# Mutating a nanobody against an archaeal Lrp/AsnC regulator

The target is an archaeal Lrp/AsnC family transcriptional regulator: MVHAFILISVRSGIEKNVVSKIKDIHGVLAVHEIFGEWDIISEVDVDSITALDRFVSERLRIIEGVRMTSTLIVKK

The starting binder is a nanobody, numbered sequentially along its chain: QVQLQESGGGLVQPGGSLRLSCAASGDISSSEFLGWYRQSPGKQRELVATILSSGNAIHVYSVKGRFTISRENAKNAWYLQMNSLKPEDTGVYYCHALDSDGDESWGQGTQVTVSS

Structure prediction before any mutation:
Amino acid sequence: MVHAFILISVRSGIEKNVVSKIKDIHGVLAVHEIFGEWDIISEVDVDSITALDRFVSERLRIIEGVRMTSTLIVKK
Amino acid sequence: QVQLQESGGGLVQPGGSLRLSCAASGDISSSEFLGWYRQSPGKQRELVATILSSGNAIHVYSVKGRFTISRENAKNAWYLQMNSLKPEDTGVYYCHALDSDGDESWGQGTQVTVSS
């Protein structure tokens, strides 16, 4: 299992829509709308580093209006 | 791994204020996240606020305008100023640190109770 935090920047005005799309994805432990430089933070548990990369590329970055992501991996 | 100690929790009436402090046993200047989580009875621990190594503060939307996180690297400490407290803010508050190597540290928790 890989535990990680993902910071997400999105186009203005779609924050709640993006949170709604993320919160039900398998492996997502928490997702919050935040304010400041980043718009959304997600906490995830996934099976592997490869699964984390696919989650970011195939589930997060494909959502319309997602501009940037930054991933911090928790050391086991 | 740094050791973390919370202080400043307590019992307060709705609308009141508390200031939480986290003291770290070592240098926090390279930490990627320095934050606060809370755990309400029967719920999972959830993020309240964190401050990045860049100095940028992150607060969850539910505390916008009421809570403010800050850090003092020279004192190896960070703080959560909690204003306009509501009963739903009740819980155990934990300080949290995550460094660039992925080393995670948690405090023992301090109880915050907002009740008339």

All structures and binding effects here are computed predictions, not experimental measurements.

## Mutant 1

The binder's Glu32, in CDR1, rests against target Leu72. If you try glutamine in its place, what outcome for binding do you anticipate?

A predicted improvement, making this mutant the reference for comparison. Gln32 only grazes Leu72, while binder Ser54 gains a hydrogen bond to target Glu37 and binder Leu98 leaves target Phe5. Removing a charge beside a hydrophobic patch may help.

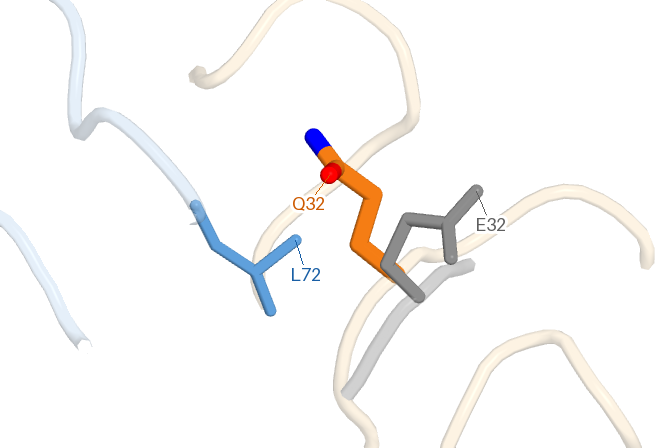
Glutamine (orange) in place of Glu32 (gray), with target Leu72 (blue). Here and below, any dashes link polar atoms that lie close in one sampled model; some don't hold up in repeat predictions, and the text doesn't count them.

## Mutant 2

Binder Phe33, in CDR1, contacts target Phe5, Ile41 and Leu72. True or false: tyrosine in place of Phe33 weakens binding?

True, predicted binding is far weaker. The binder can no longer be placed reliably. This nonpolar patch probably accommodates the added hydroxyl poorly.

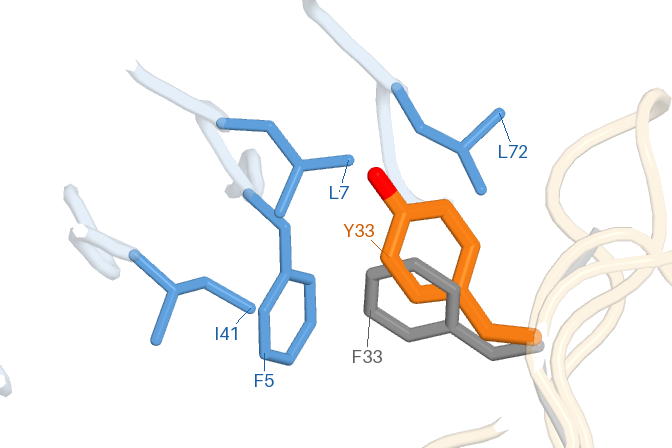
Tyrosine in place of Phe33, with target Phe5, Leu7, Ile41 and Leu72.

## Mutant 3

Binder Asp101, in CDR3, just brushes target Lys75. Does tryptophan in place of Asp101 make a better or a worse binder?

Neither; predicted binding stays comparable, and the reference stands. Tryptophan also only brushes Lys75, so its large ring apparently finds little to cover.

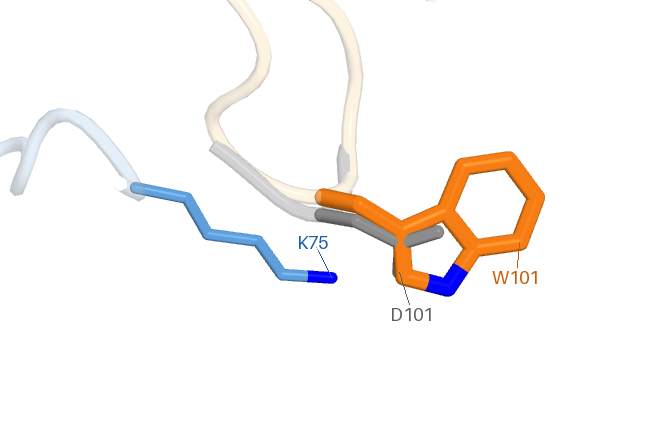
Tryptophan in place of Asp101, with target Lys75.

## Mutant 4

Binder Ser54, in CDR2, hydrogen-bonds to target Glu37. Is lysine in place of Ser54 bad news for binding?

Yes, the prediction is bad news. Despite its complementary charge, lysine makes no lasting contact with the target. A short hydroxyl side chain seems better placed to meet Glu37.

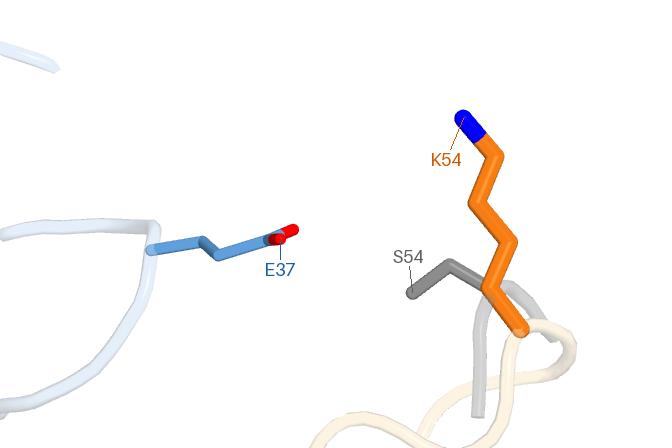
Lysine in place of Ser54, with target Glu37.

## Mutant 5

Neither binder Ser31 (CDR1) nor Ser53 (CDR2) consistently touches the target. Phenylalanine in place of Ser31 plus glycine in place of Ser53: keep or toss?

Keep; predicted binding improves, and both mutations join the reference. Neither new residue consistently touches the target, so contacts do not explain the gain, and neither mutation can be credited alone.

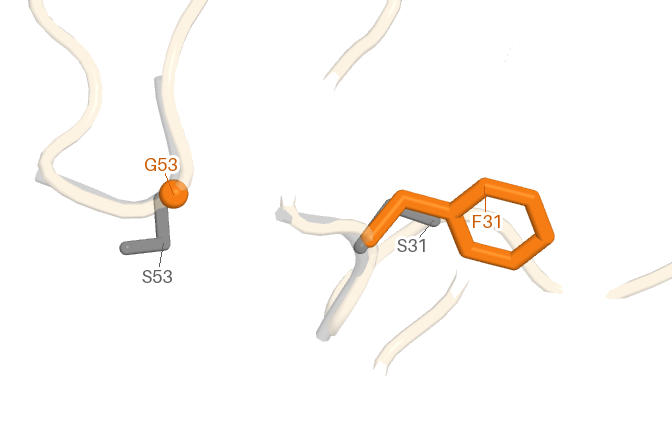
Phenylalanine in place of Ser31 and glycine in place of Ser53.

## Mutant 6

Binder Ile58, in CDR2, lies against target Ile34. What would you expect from leucine in place of Ile58?

A decline in predicted binding. Leucine retains Ile34 and reaches target Trp38, but binder Ser54 loses its hydrogen bond to target Glu37. The different branching may nudge CDR2 out of position.

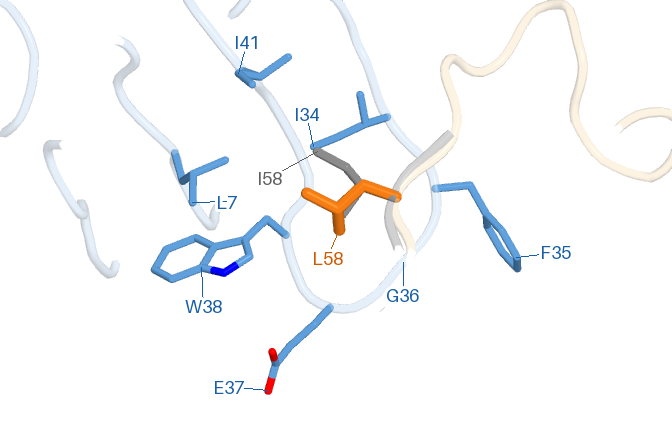
Leucine in place of Ile58, with target residues including Ile34, Glu37 and Trp38.

## Mutant 7

Binder Ala57, in CDR2, skims target Phe35, Gly36 and Glu37. True or false: asparagine in place of Ala57 makes a weaker binder?

True, it is predicted to be weaker. Asparagine skims only Phe35 and Gly36, a difference too small to explain the decline.

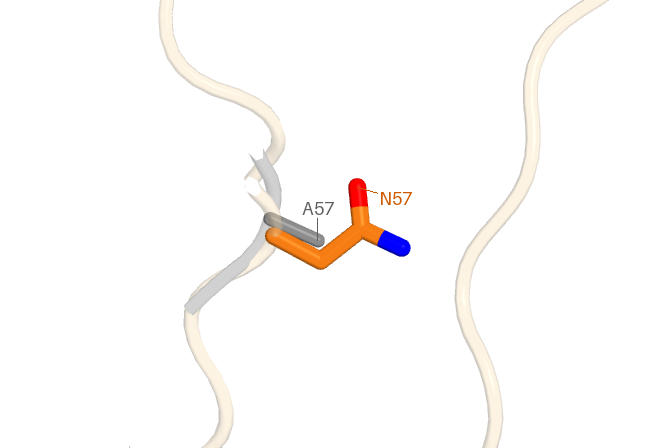
Asparagine in place of Ala57.

## Mutant 8

Binder Phe33 meets target Phe5, Ile41 and Leu72, while binder Ser54 bonds to target Glu37. Is binding better or worse with arginine in place of Phe33 and lysine in place of Ser54?

Far worse in the prediction, with no dependable binding arrangement. Lys54 is already unfavorable alone, and a charge facing the hydrophobic patch probably adds to the damage.

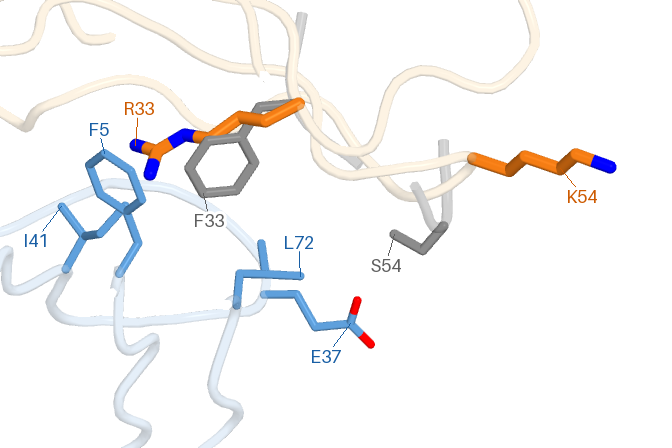
Arginine in place of Phe33 and lysine in place of Ser54, with target Phe5, Glu37, Ile41 and Leu72.

## Mutant 9

Binder Leu52, in CDR2, leans on target Leu7. Is tyrosine in place of Leu52 bad news?

No, it is predicted to be neither good nor bad, so leucine stays. Tyrosine keeps Leu7, adds target Trp38 and Leu72, and hydrogen-bonds to target Ser70. Binder Gln32 and Leu98 also gain contact with Leu72, and binder Ile58 with Leu7. However, binder Ser54 loses its bond to target Glu37, perhaps offsetting these gains.

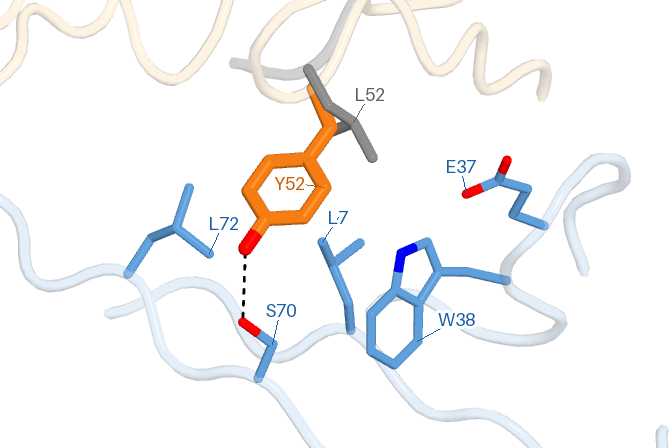
Tyrosine in place of Leu52, with target Leu7, Glu37, Trp38, Ser70 and Leu72.

## Mutant 10

Tyrosine in place of binder Ser54, a hydrogen-bond partner of target Glu37: keep or toss?

Toss; computed binding worsens. Tyrosine finds no stable contact, probably because its ring carries the hydroxyl too far out to replace serine's.

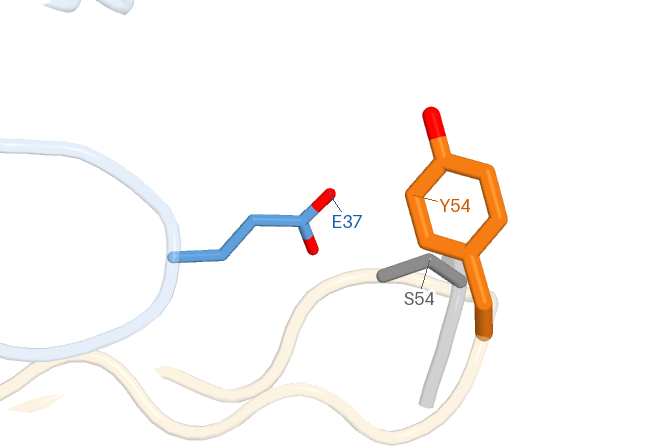
Tyrosine in place of Ser54, with target Glu37.

## Mutant 11

In CDR2, binder Leu52 touches target Leu7, and binder His59 lies against target Phe35, sharing a backbone hydrogen bond with it. What do you anticipate from isoleucine in place of both Leu52 and His59?

A predicted decline. Ile52 still touches Leu7, and Ile59 keeps the backbone bond but loses the packing against Phe35. Binder Ser54 also releases target Glu37. Either loss could matter, and the mutations' effects cannot be separated.

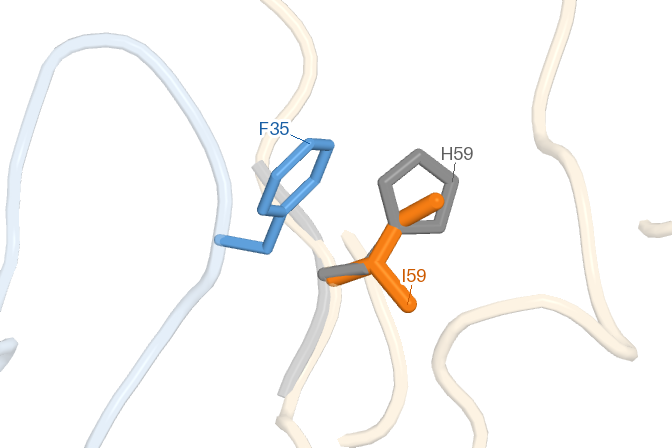
Isoleucine in place of His59, with target Phe35.

## Mutant 12

Binder Asp103, in CDR3, forms a salt bridge with target Lys75 in the starting design but hardly reaches it in the reference. True or false: tyrosine in place of Asp103 weakens binding?

False, predicted binding strengthens, and this becomes the reference. Tyrosine lies against target Lys75 and Lys76, and binder Asp101 gains a backbone hydrogen bond to Lys75. The lysines' long hydrocarbon stems plausibly suit an aromatic ring.

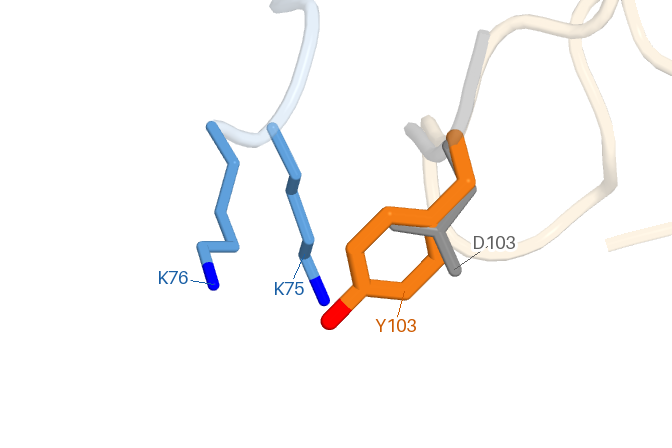
Tyrosine in place of Asp103, with target Lys75 and Lys76.

## Mutant 13

Binder Ile58 still contacts target Ile34. On this updated reference, does leucine in place of Ile58 give a better or a worse binder?

A worse one, by prediction. Leucine touches target Ile34, Gly36 and Trp38, but the bond from binder Ser54 to target Glu37 disappears again. The added contacts apparently cannot make up for disturbing CDR2.

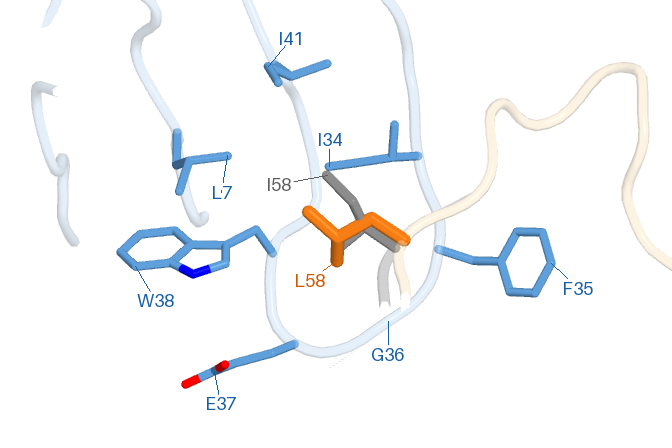
Leucine in place of Ile58, with target residues including Ile34, Gly36, Glu37 and Trp38.

## Mutant 14

Binder Phe33 covers target Phe5, Ile41 and Leu72, and binder Tyr103 meets target Lys75 and Lys76. Is histidine in place of Phe33, together with isoleucine in place of Tyr103, bad news?

Yes, very bad news for predicted binding. No trustworthy complex emerges. Polar histidine may suit the hydrophobic patch poorly, though losing the ring at position 103 could also contribute.

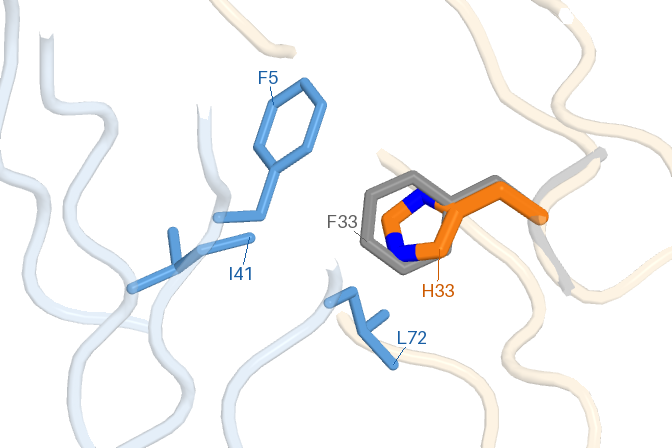
Histidine in place of Phe33, overlaid on the reference's pose, with target Phe5, Ile41 and Leu72.

## Mutant 15

Binder Glu104, in CDR3, sits against target Val74. Glycine in place of Glu104: keep or toss?

Toss; modelled binding worsens greatly. Glycine gives up Val74 and only grazes target Lys75. Binder Phe33 loses target Ile41, and binder Ser54 its bond to target Glu37. Removing the side chain may both cost packing and loosen CDR3.

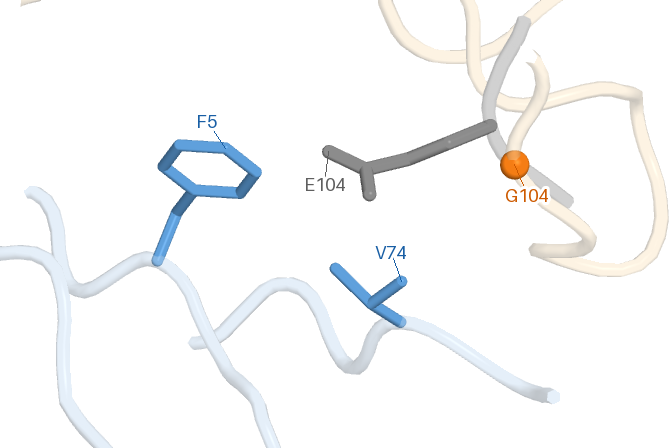
Glycine in place of Glu104, with target Phe5 and Val74.

## Mutant 16

Binder Tyr103 rests on target Lys75 and Lys76. If you try phenylalanine in place of Tyr103, what should happen?

Essentially no predicted change, and tyrosine stays. Phenylalanine contacts both lysines, suggesting that the ring matters more than the hydroxyl.

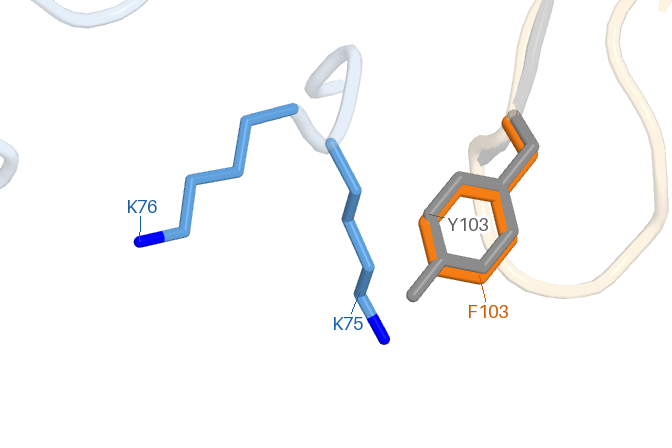
Phenylalanine in place of Tyr103, with target Lys75 and Lys76.

## Mutant 17

Binder Ser54 still hydrogen-bonds to target Glu37. True or false: tyrosine in place of Ser54 weakens the current reference?

True, and this time the predicted loss is large. Tyrosine again lacks a lasting contact, although binder Leu98 regains target Phe5. Bulk seems unwelcome here, but the contacts do not explain the steeper drop.

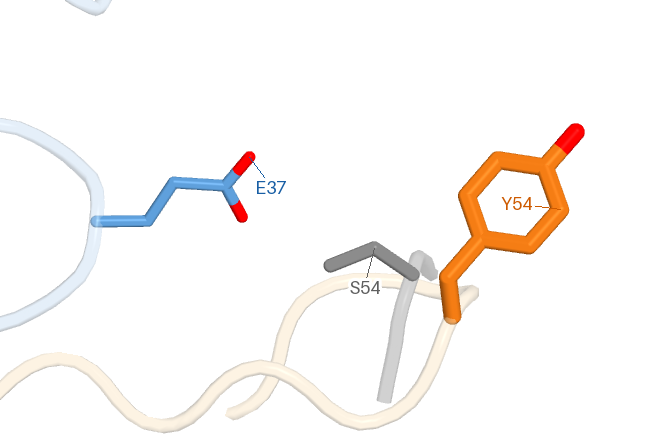
Tyrosine in place of Ser54, with target Glu37.

## Mutant 18

Binder Phe33 contacts target Phe5, Ile41 and Leu72. Does methionine in place of Phe33 make a better or a worse binder?

A better binder in the prediction, and the new reference. Methionine keeps Phe5 and Leu72 but not Ile41, while binder framework residue Tyr37 gains a hydrogen bond to target Glu43. A flexible, nonpolar side chain may satisfy the patch while letting its neighbors settle.

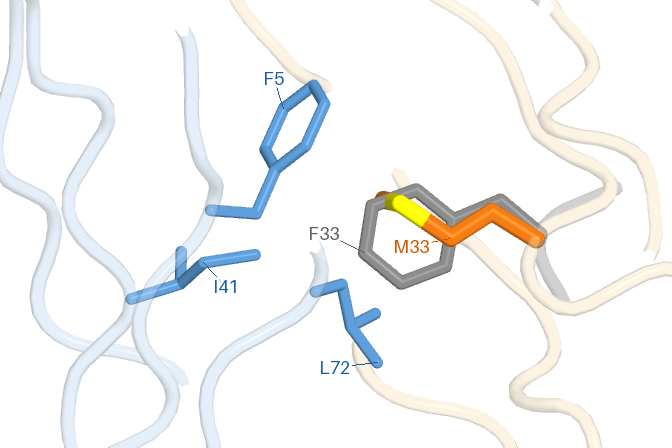
Methionine in place of Phe33, with target Phe5, Ile41 and Leu72.

## Mutant 19

Binder Leu52 and Ile58 touch target Leu7 and Ile34, respectively. Is serine in place of Leu52, with glutamate in place of Ile58, bad news?

Yes, predicted binding is far worse. Ser52 has no lasting contact. Glu58 touches target Ile34, Gly36, Glu37 and Trp38 and hydrogen-bonds to the backbone of the last two, but brings its negative charge close to that of Glu37. Binder Leu47 gains target His32, while binder Tyr37 loses its bond to target Glu43 and binder His59 its packing against target Phe35. Repulsion and lost hydrophobic contact may both contribute.

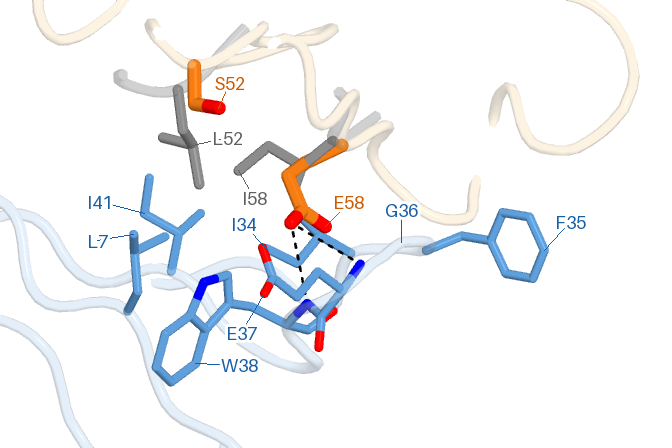
Serine in place of Leu52 and glutamate in place of Ile58, with target residues including Leu7, Ile34, Glu37 and Trp38.

## What this target wants

The best design is mutant 18, predicted to bind far better than the start, carrying Phe31, Gln32, Met33, Gly53 and Tyr103: QVQLQESGGGLVQPGGSLRLSCAASGDISSFQMLGWYRQSPGKQRELVATILGSGNAIHVYSVKGRFTISRENAKNAWYLQMNSLKPEDTGVYYCHALDSDGYESWGQGTQVTVSS

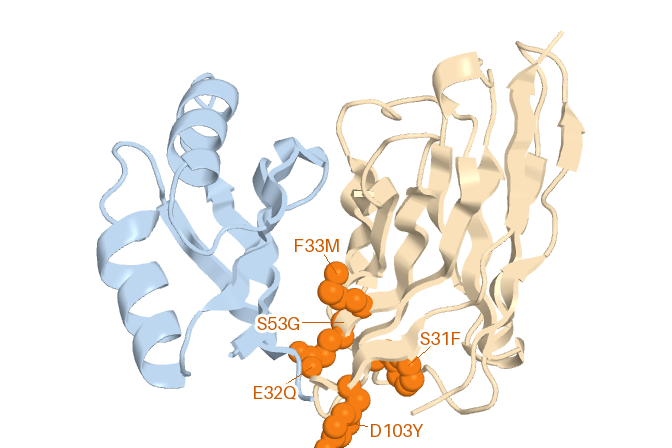
The final complex, with the target pale blue, the binder pale orange and the mutated side chains as orange spheres.

In the modelled complex, binder His59, Tyr61 and Gly102 make backbone hydrogen bonds with target Phe35, Glu33 and Lys75, respectively. Binder Leu47, His96 and Leu98 cover hydrophobic residues on the target's strands, while binder Tyr37 and Asn56 hydrogen-bond to target Glu43 and Glu37.

The predictions favor a nonpolar side chain at binder position 33, facing target Phe5 and Leu72, with methionine the best tried, and neutral glutamine at 32. They favor leucine or tyrosine at 52 against target Leu7, isoleucine at 58 against target Ile34, an aromatic ring at 103 beside target Lys75, and retaining Glu104 against target Val74. Small residues fare best at 54 and 57, although the hydrogen bond from binder Ser54 is not among the final model's contacts.

They disfavor polar or charged groups at 33, long or bulky side chains at 54, glycine at 104 and, less certainly, negative charge beside target Glu37.